The binder covers a patch of the bacterial HTH-type transcriptional regulator ImmR that is built from helices and their adjoining loops, where hydrophobic side chains lie among polar and charged ones.

Target sequence: MGYIKILRALREDNDYTQKQIAEILNIGQRTYADYELGKTRIPLDSIIRLAKYYDVDMSYICGVTSKKSKFPRD

The starting design is a helical minibinder of 90 residues: SSLERELEERLRRLRRALLSMSPALEDFADILADAIRSILFGREEFRPIFRYMMALGLKLAREAGKGEEVGKLFEEIESILERAKRARRQ

A model of the two together, with the target as the first chain:
């Protein structure tokens, strides 16, 4: 899944560990590591929380555009 | 439920239409469908994301000559979501 590579790149570009992201999502480190390995599918709630956290829109996460735009404000 | 069955029919047609435009839209289509399903069951916090992705999907569909088909599907989906929202307020 292409969006997992994008999420991993966002984490690495910000020098975050998998443990730090797991804490943001309120899940175990192994659970998040399995998402990045493609062993389990990351839930929509988690994708949205990370998009908000990294302040990028879903078009970037989905790989539809290479332009990082801010997450749409509510 | 009846609204859930109506929604799933439209989501199947939407996914088919988006994938016919490009196989690269598979992640987009699946994430969009999940957001729409979540809203059906009351997760209204996903509505801004749905509106943004809907606008993007419509733009891509118009560029691919499928604007009428995809636009009609989004209108029907929005109607189903509004009916579900009204039902929850009672």
């Amino acid at each position: 899944m292409g969006y997992i590579k994008i999420l991993r790149a966002l984490r690495e570009d910000n020098d975050y560990t998998q443990k730090q992201i797991a804490e943001i999502l309120n899940i175990g480190q192994r659970t998040y590591a399995d998402y990045e390995l493609g062993k389990t599918r990351i839930p929509l709630d988690s994708i949205i929380r990370l998009a908000k956290y990294y302040d990028v829109d879903m078009s970037y996460i989905c790989g539809v555009t290479s332009k990082k735009s801010k997450f749409p404000r509510d | 439920s009846s609204l859930e069955r109506e929604l799933e029919e439209r989501l199947r047609r939407l996914r088919r239409a988006l994938l016919s435009m490009s196989p690269a839209l598979e992640d987009f289509a699946d994430i969009l469908a999940d957001a729409i399903r979540s809203i059906l069951f009351g997760r209204e916090e996903f509505r801004p994301i749905f509106r943004y992705m809907m606008a993007l999907g419509l733009k891509l569909a118009r560029e691919a000559g499928k604007g009428e088909e995809v636009g009609k599907l989004f209108e029907e989906i929005e109607s189903i979501l509004e009916r579900a929202k009204r039902a929850r307020r009672q």

All structures and all shifts in binding described here are computational predictions, and no experiment has checked them. Each candidate carries one or more binder mutations and is compared with its parent, the best design so far. The parent stays the same unless a candidate ranks higher.

Problem. I31, in the binder's helix 2, rests against target Y3 and C62. What does I31S do?

Solution. The candidate ranks far lower and cannot be placed reliably on the target. Serine is small and polar, so it probably leaves a hydrophobic patch unfilled.

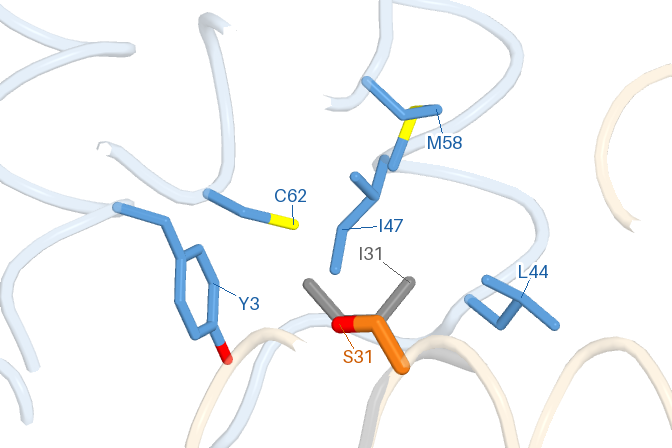
I31S, laid onto the parent's pose, near target Y3, L44, I47, M58 and C62, with the old side chain gray, the new one orange and target residues blue. These views use one predicted model apiece and draw its polar contacts as dashes; the description keeps to bonds found in a majority of the models.

Problem. R43, in a binder loop, forms a salt bridge with target D45. How does R43H compare?

Solution. It ranks about the same. H43 makes no lasting target contact, and binder L25 replaces L56 against target V64. The salt bridge appears dispensable.

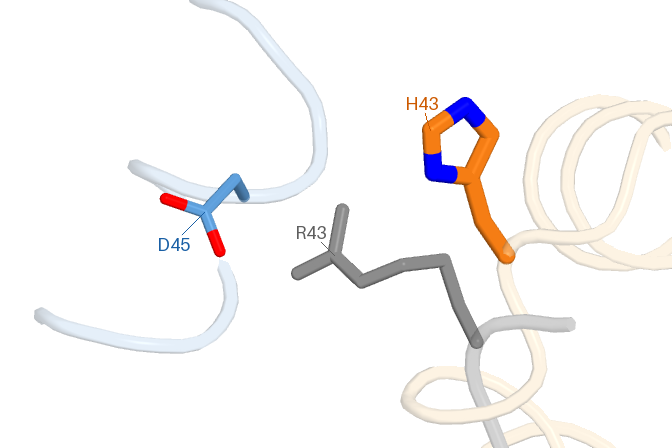
R43H beside target D45.

Problem. Y52, in the binder's helix 3, hydrogen-bonds to target D57 and lies against both it and P72. What follows from Y52K?

Solution. This mutation is expected to help and is carried forward. Lysine still touches target P72 and forms a salt bridge with D57, whose negative charge likely favors a positive partner over a hydroxyl.

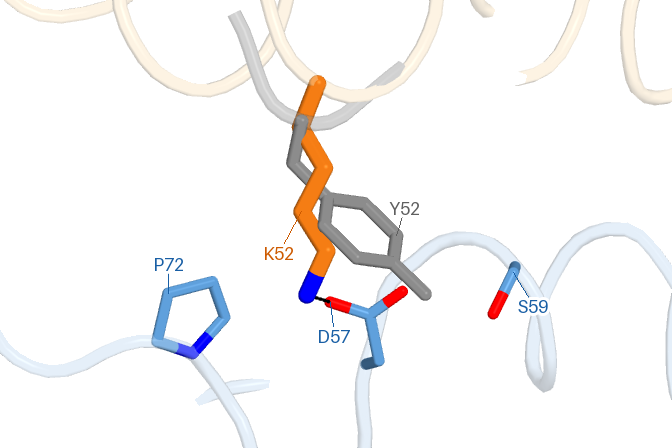
Y52K with target D57, S59 and P72.

Problem. A35, in the binder's helix 2, just grazes target L44. How does A35W fare?

Solution. It ranks lower, and no dependable binding arrangement emerges. The indole ring may be too large for the space between the helices.

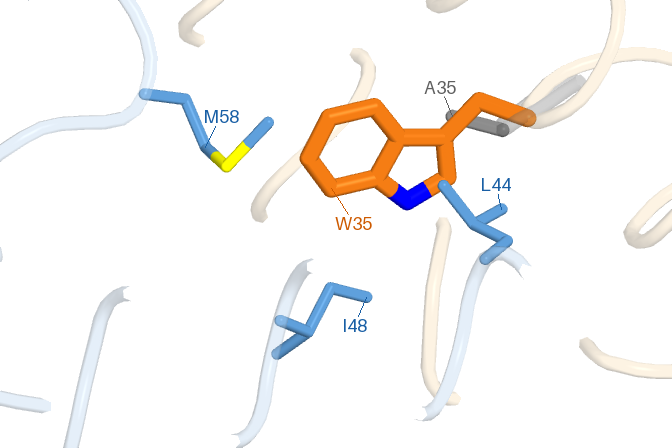
A35W near target L44, I48 and M58.

Problem. Binder D27, in helix 2, hydrogen-bonds to the backbone of target G2 and Y3 and leans on Y3. What is the effect of D27V?

Solution. It is expected to hurt, and the binder's placement becomes uncertain. A likely cause is that valine's side chain cannot accept hydrogen bonds from the target backbone.

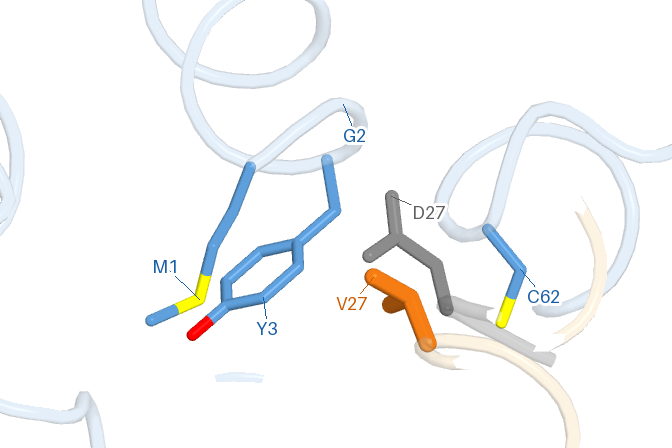
D27V with target M1, G2, Y3 and C62.

Problem. Binder D34 in helix 2 forms a salt bridge with target R41, while binder L56 in helix 3 contacts target V64. Where does D34P/L56P rank?

Solution. It is roughly level with the parent. P34 loses the bridge and only brushes target L44, while P56 still meets target V64. Binder P48, K52 and M53 gain contacts with target P72, K70 and M58, respectively, and binder F46 loses target D45. Gains may offset losses, though the contacts do not explain why two helical prolines are tolerated.

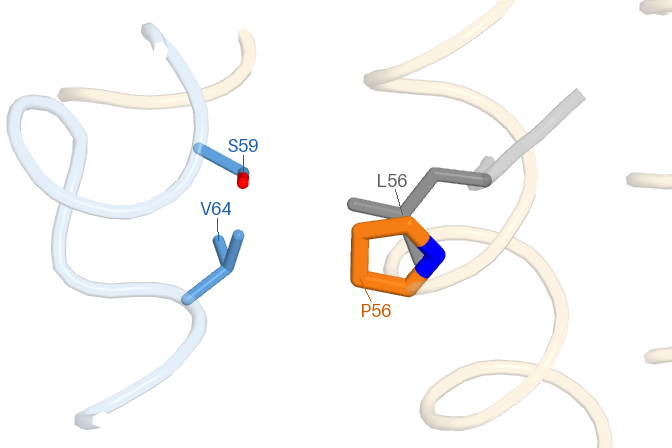
L56P beside target S59 and V64.

Problem. Binder D27 holds the backbone of target G2 and Y3 through its carboxylate. What happens with the corresponding amide, D27N?

Solution. The candidate ranks lower. N27 touches both residues but hydrogen-bonds to neither. Since the shape hardly changes, the charge and its hydrogen bonds probably matter.

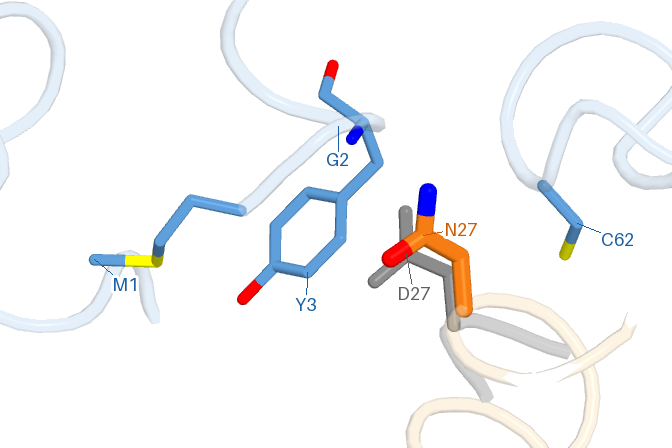
D27N with target M1, G2, Y3 and C62.

Problem. F46, in the binder's helix 3, lies across target L44, D45 and I48. What does F46K do?

Solution. It is expected to hurt, although lysine keeps the contacts with target L44 and I48 and adds a salt bridge to D45. Placing a charge beside those hydrophobic residues may cost more than the bridge returns.

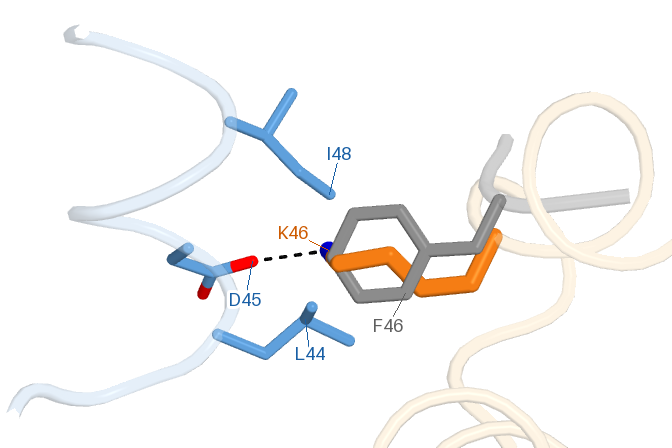
F46K against target L44, D45 and I48.

Problem. Binder I31 touches target Y3 and C62, and binder R43 pairs with target D45. How does I31M/R43H compare?

Solution. The pair ranks lower. M31 keeps both contacts and also reaches target I47, while H43 loses the bridge. R43H alone is neutral in an earlier parent, so suspicion falls on methionine, whose flexible chain may fit less snugly than branched isoleucine.

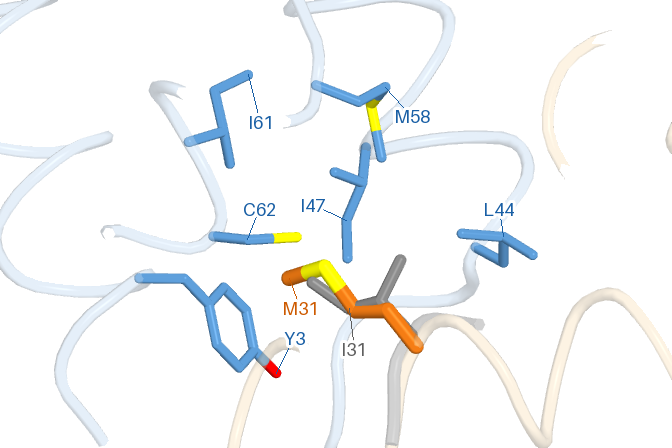
I31M among target Y3, L44, I47, M58, I61 and C62.

Problem. L40, in the binder's helix 2, has no consistent contact with the target. What comes of L40F?

Solution. The ranking is essentially unchanged. F40 also stays clear of the target, which probably explains the indifference.

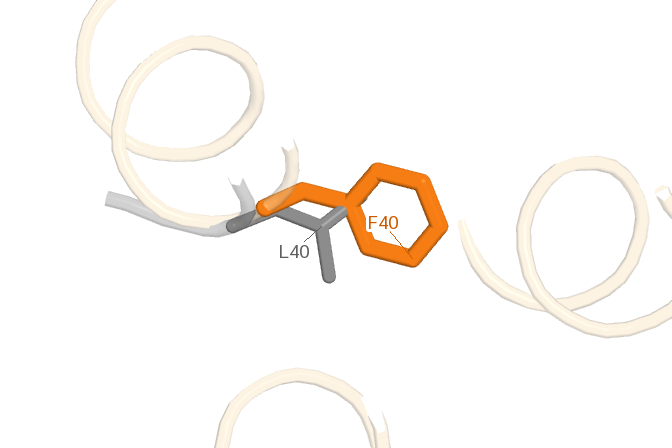
L40F, with no target residue near enough to be drawn.

Problem. Binder M21 in helix 1 makes no regular target contact, and binder I49 in helix 3 lightly touches target I48, M58 and F71. Where does M21L/I49V land?

Solution. It ranks alongside the parent. L21 remains out of contact and V49 settles against target F71, while binder L25 meets target V64 and binder M53 meets target M58. These conservative changes seem to redistribute packing without improving it.

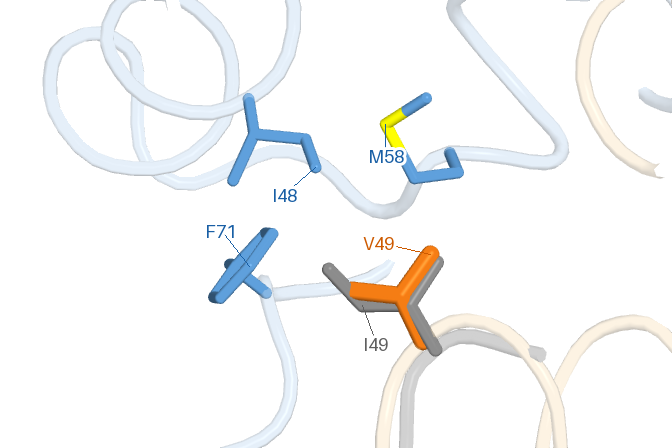
I49V near target I48, M58 and F71.

Problem. Binder L56 sits against target V64. What is the effect of L56H?

Solution. The candidate ranks higher and becomes the parent. H56 hydrogen-bonds to target S59 and contacts both S59 and T65, so its polar ring plausibly suits these hydroxyl-bearing residues. Binder L25 now covers target V64, binder K52 bonds to the backbone of target K70, and binder M53 meets target M58, while binder F46 leaves target D45.

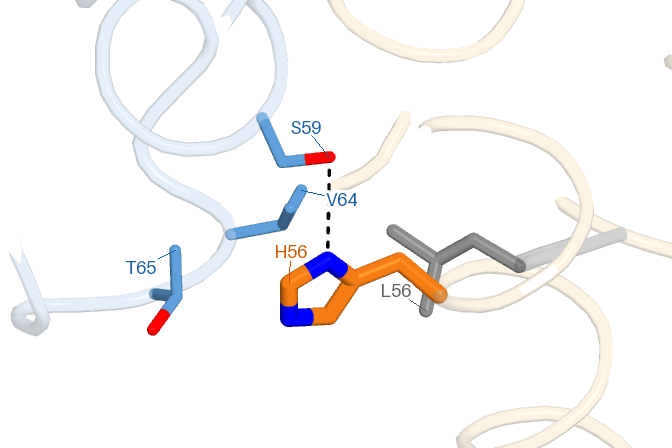
L56H with target S59, V64 and T65.

Problem. Binder F46 now rests on target L44 and I48. How does F46V fare?

Solution. Little change is expected. V46 only skims target I48, and binder D34 picks up target L44. A large ring at position 46 appears optional.

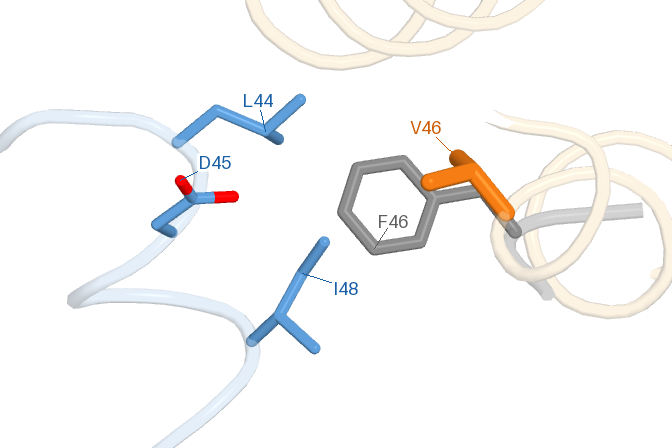
F46V near target L44, D45 and I48.

Problem. M53, in the binder's helix 3, contacts target M58. What follows from M53I?

Solution. It is expected to hurt greatly. I53 still touches target M58, and binder H56 and L60 gain contact with target V64, but binder K52 loses its bond to the target K70 backbone. Branching near the backbone may shift the helix, though the contacts do not account for so large a drop.

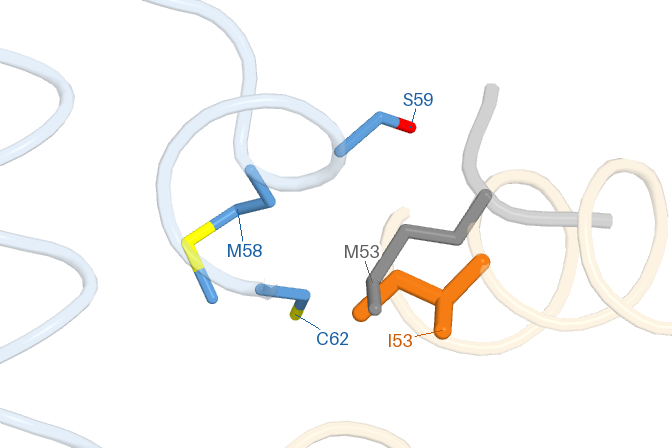
M53I with target M58, S59 and C62.

Problem. Binder F46 touches target L44 and I48, and binder I49 touches target I48, M58 and F71. What does F46Y/I49V do?

Solution. Together the mutations are expected to help, and both are kept. Y46 retains its neighbors and adds a hydrogen bond to target D45. V49 stays on target M58 and F71, and binder D34 gains target L44. The hydroxyl and the smaller valine may both improve the fit, but neither is tested alone in this parent.

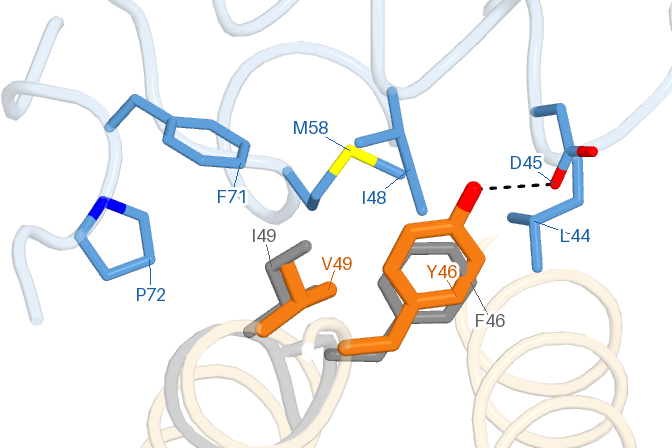
F46Y/I49V with target L44, D45, I48, M58, F71 and P72.

Problem. Binder Y46 lies on target L44 and I48 and hydrogen-bonds to D45. How does Y46N compare?

Solution. It ranks about the same. N46 loses the hydrogen bond and makes only faint contact with target L44 and I48. This cautions against crediting that bond for the previous gain.

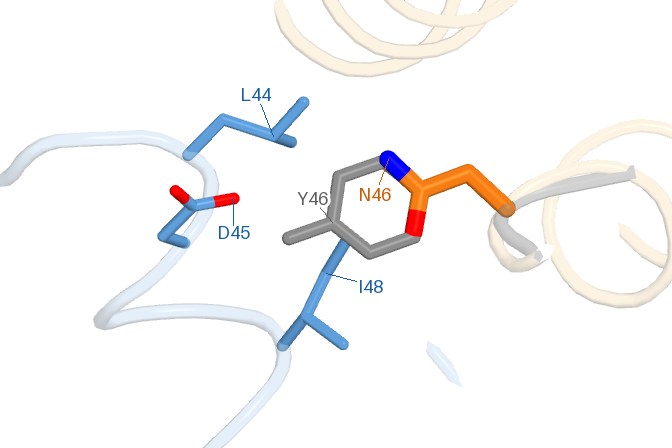
Y46N near target L44, D45 and I48.

Problem. Binder D27 still bonds to the backbone of target G2 and Y3. What happens with D27L?

Solution. This candidate ranks far lower. L27 touches target Y3 and C62, but the hydrogen bonds vanish and binder I31 loses target Y3. Leucine probably both removes a polar anchor and disturbs nearby packing.

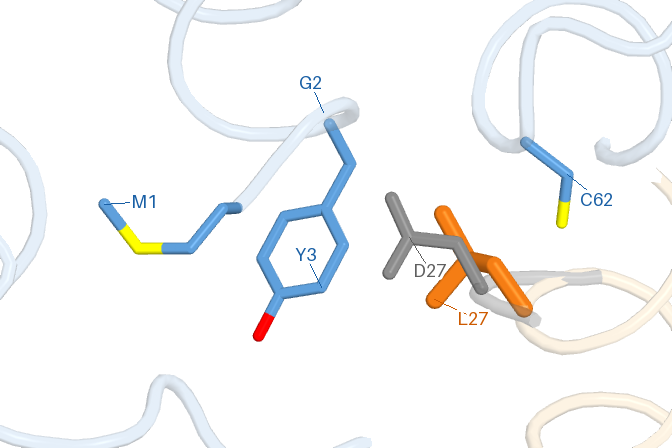
D27L with target M1, G2, Y3 and C62.

Problem. With binder D27 bonded to target G2 and Y3, and binder A35 grazing target L44, where does D27E/A35S rank?

Solution. It is about even with the parent. E27 keeps the contact and backbone hydrogen bond with target Y3, and S35 remains marginal on target L44. Binder D34 trades target L44 for a salt bridge with R41. Retaining a carboxylate at position 27 likely preserves enough of the anchor.

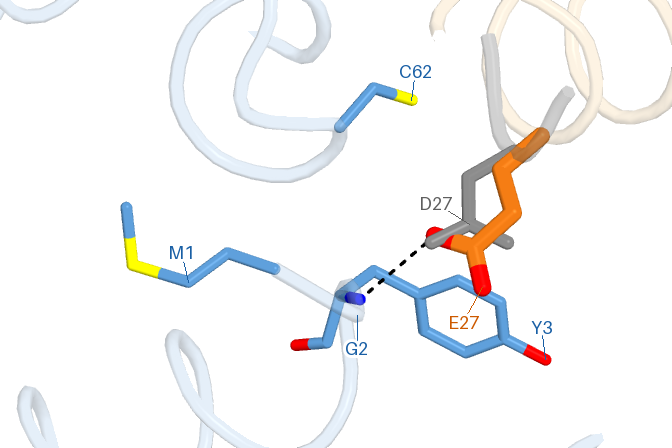
D27E with target M1, G2, Y3 and C62.

Problem. The methyl group of binder A35 scarcely reaches target L44. What is the effect of A35V?

Solution. The candidate ranks higher and is kept. V35 makes fuller contact with target L44, and binder D34 gains a salt bridge with target R41. Valine seems to fill a gap that alanine and serine leave open and that cannot hold tryptophan.

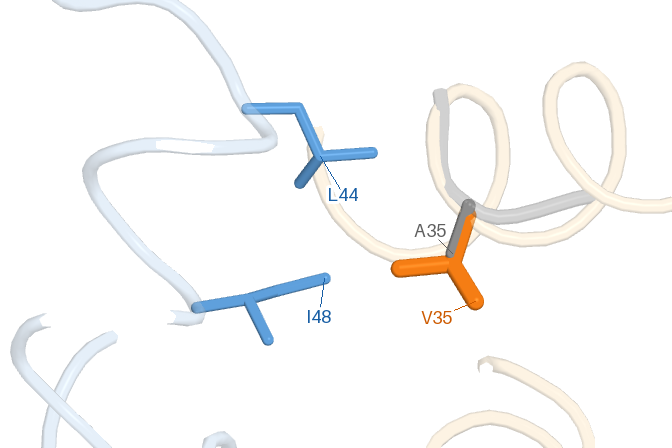
A35V beside target L44 and I48.

The best design of the series carries A35V/F46Y/I49V/Y52K/L56H. It ranks far higher than the start, and its interface is predicted with confidence.

Final sequence: SSLERELEERLRRLRRALLSMSPALEDFADILADVIRSILFGREEYRPVFRKMMAHGLKLAREAGKGEEVGKLFEEIESILERAKRARRQ

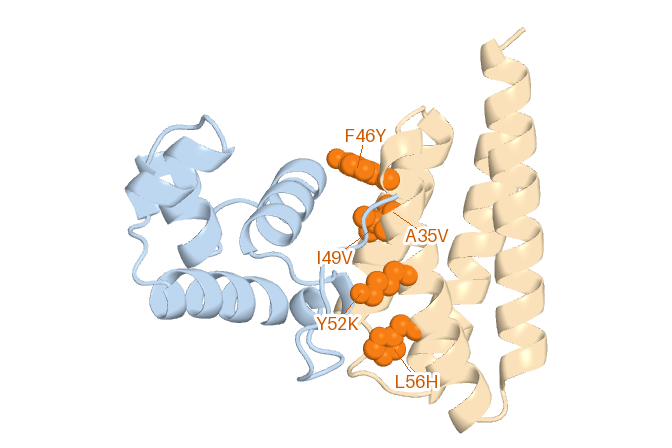
The final complex, with the target pale blue, the binder pale orange and side chains that differ from the start as orange spheres.

Against this target, the predictions favor closely fitted hydrophobic packing bordered by matched polar groups. In the binder's helix 2, that means a carboxylate at 27 for the backbone of target G2 and Y3, isoleucine at 31 against target Y3 and C62, and valine at 35 against target L44. Binder F28 also covers target C62 and V64, though it is never varied.

In helix 3, they favor lysine at 52 for target D57, methionine at 53 on target M58, and histidine at 56 for target S59 and T65. Binder Y46 and V49 are favored as a pair, although position 46 tolerates smaller neutral residues, and binder positions 40 and 43 seem to matter little. The predictions argue against a neutral side chain at 27, serine and probably methionine at 31, a bulky ring at 35, lysine at 46 and isoleucine at 53.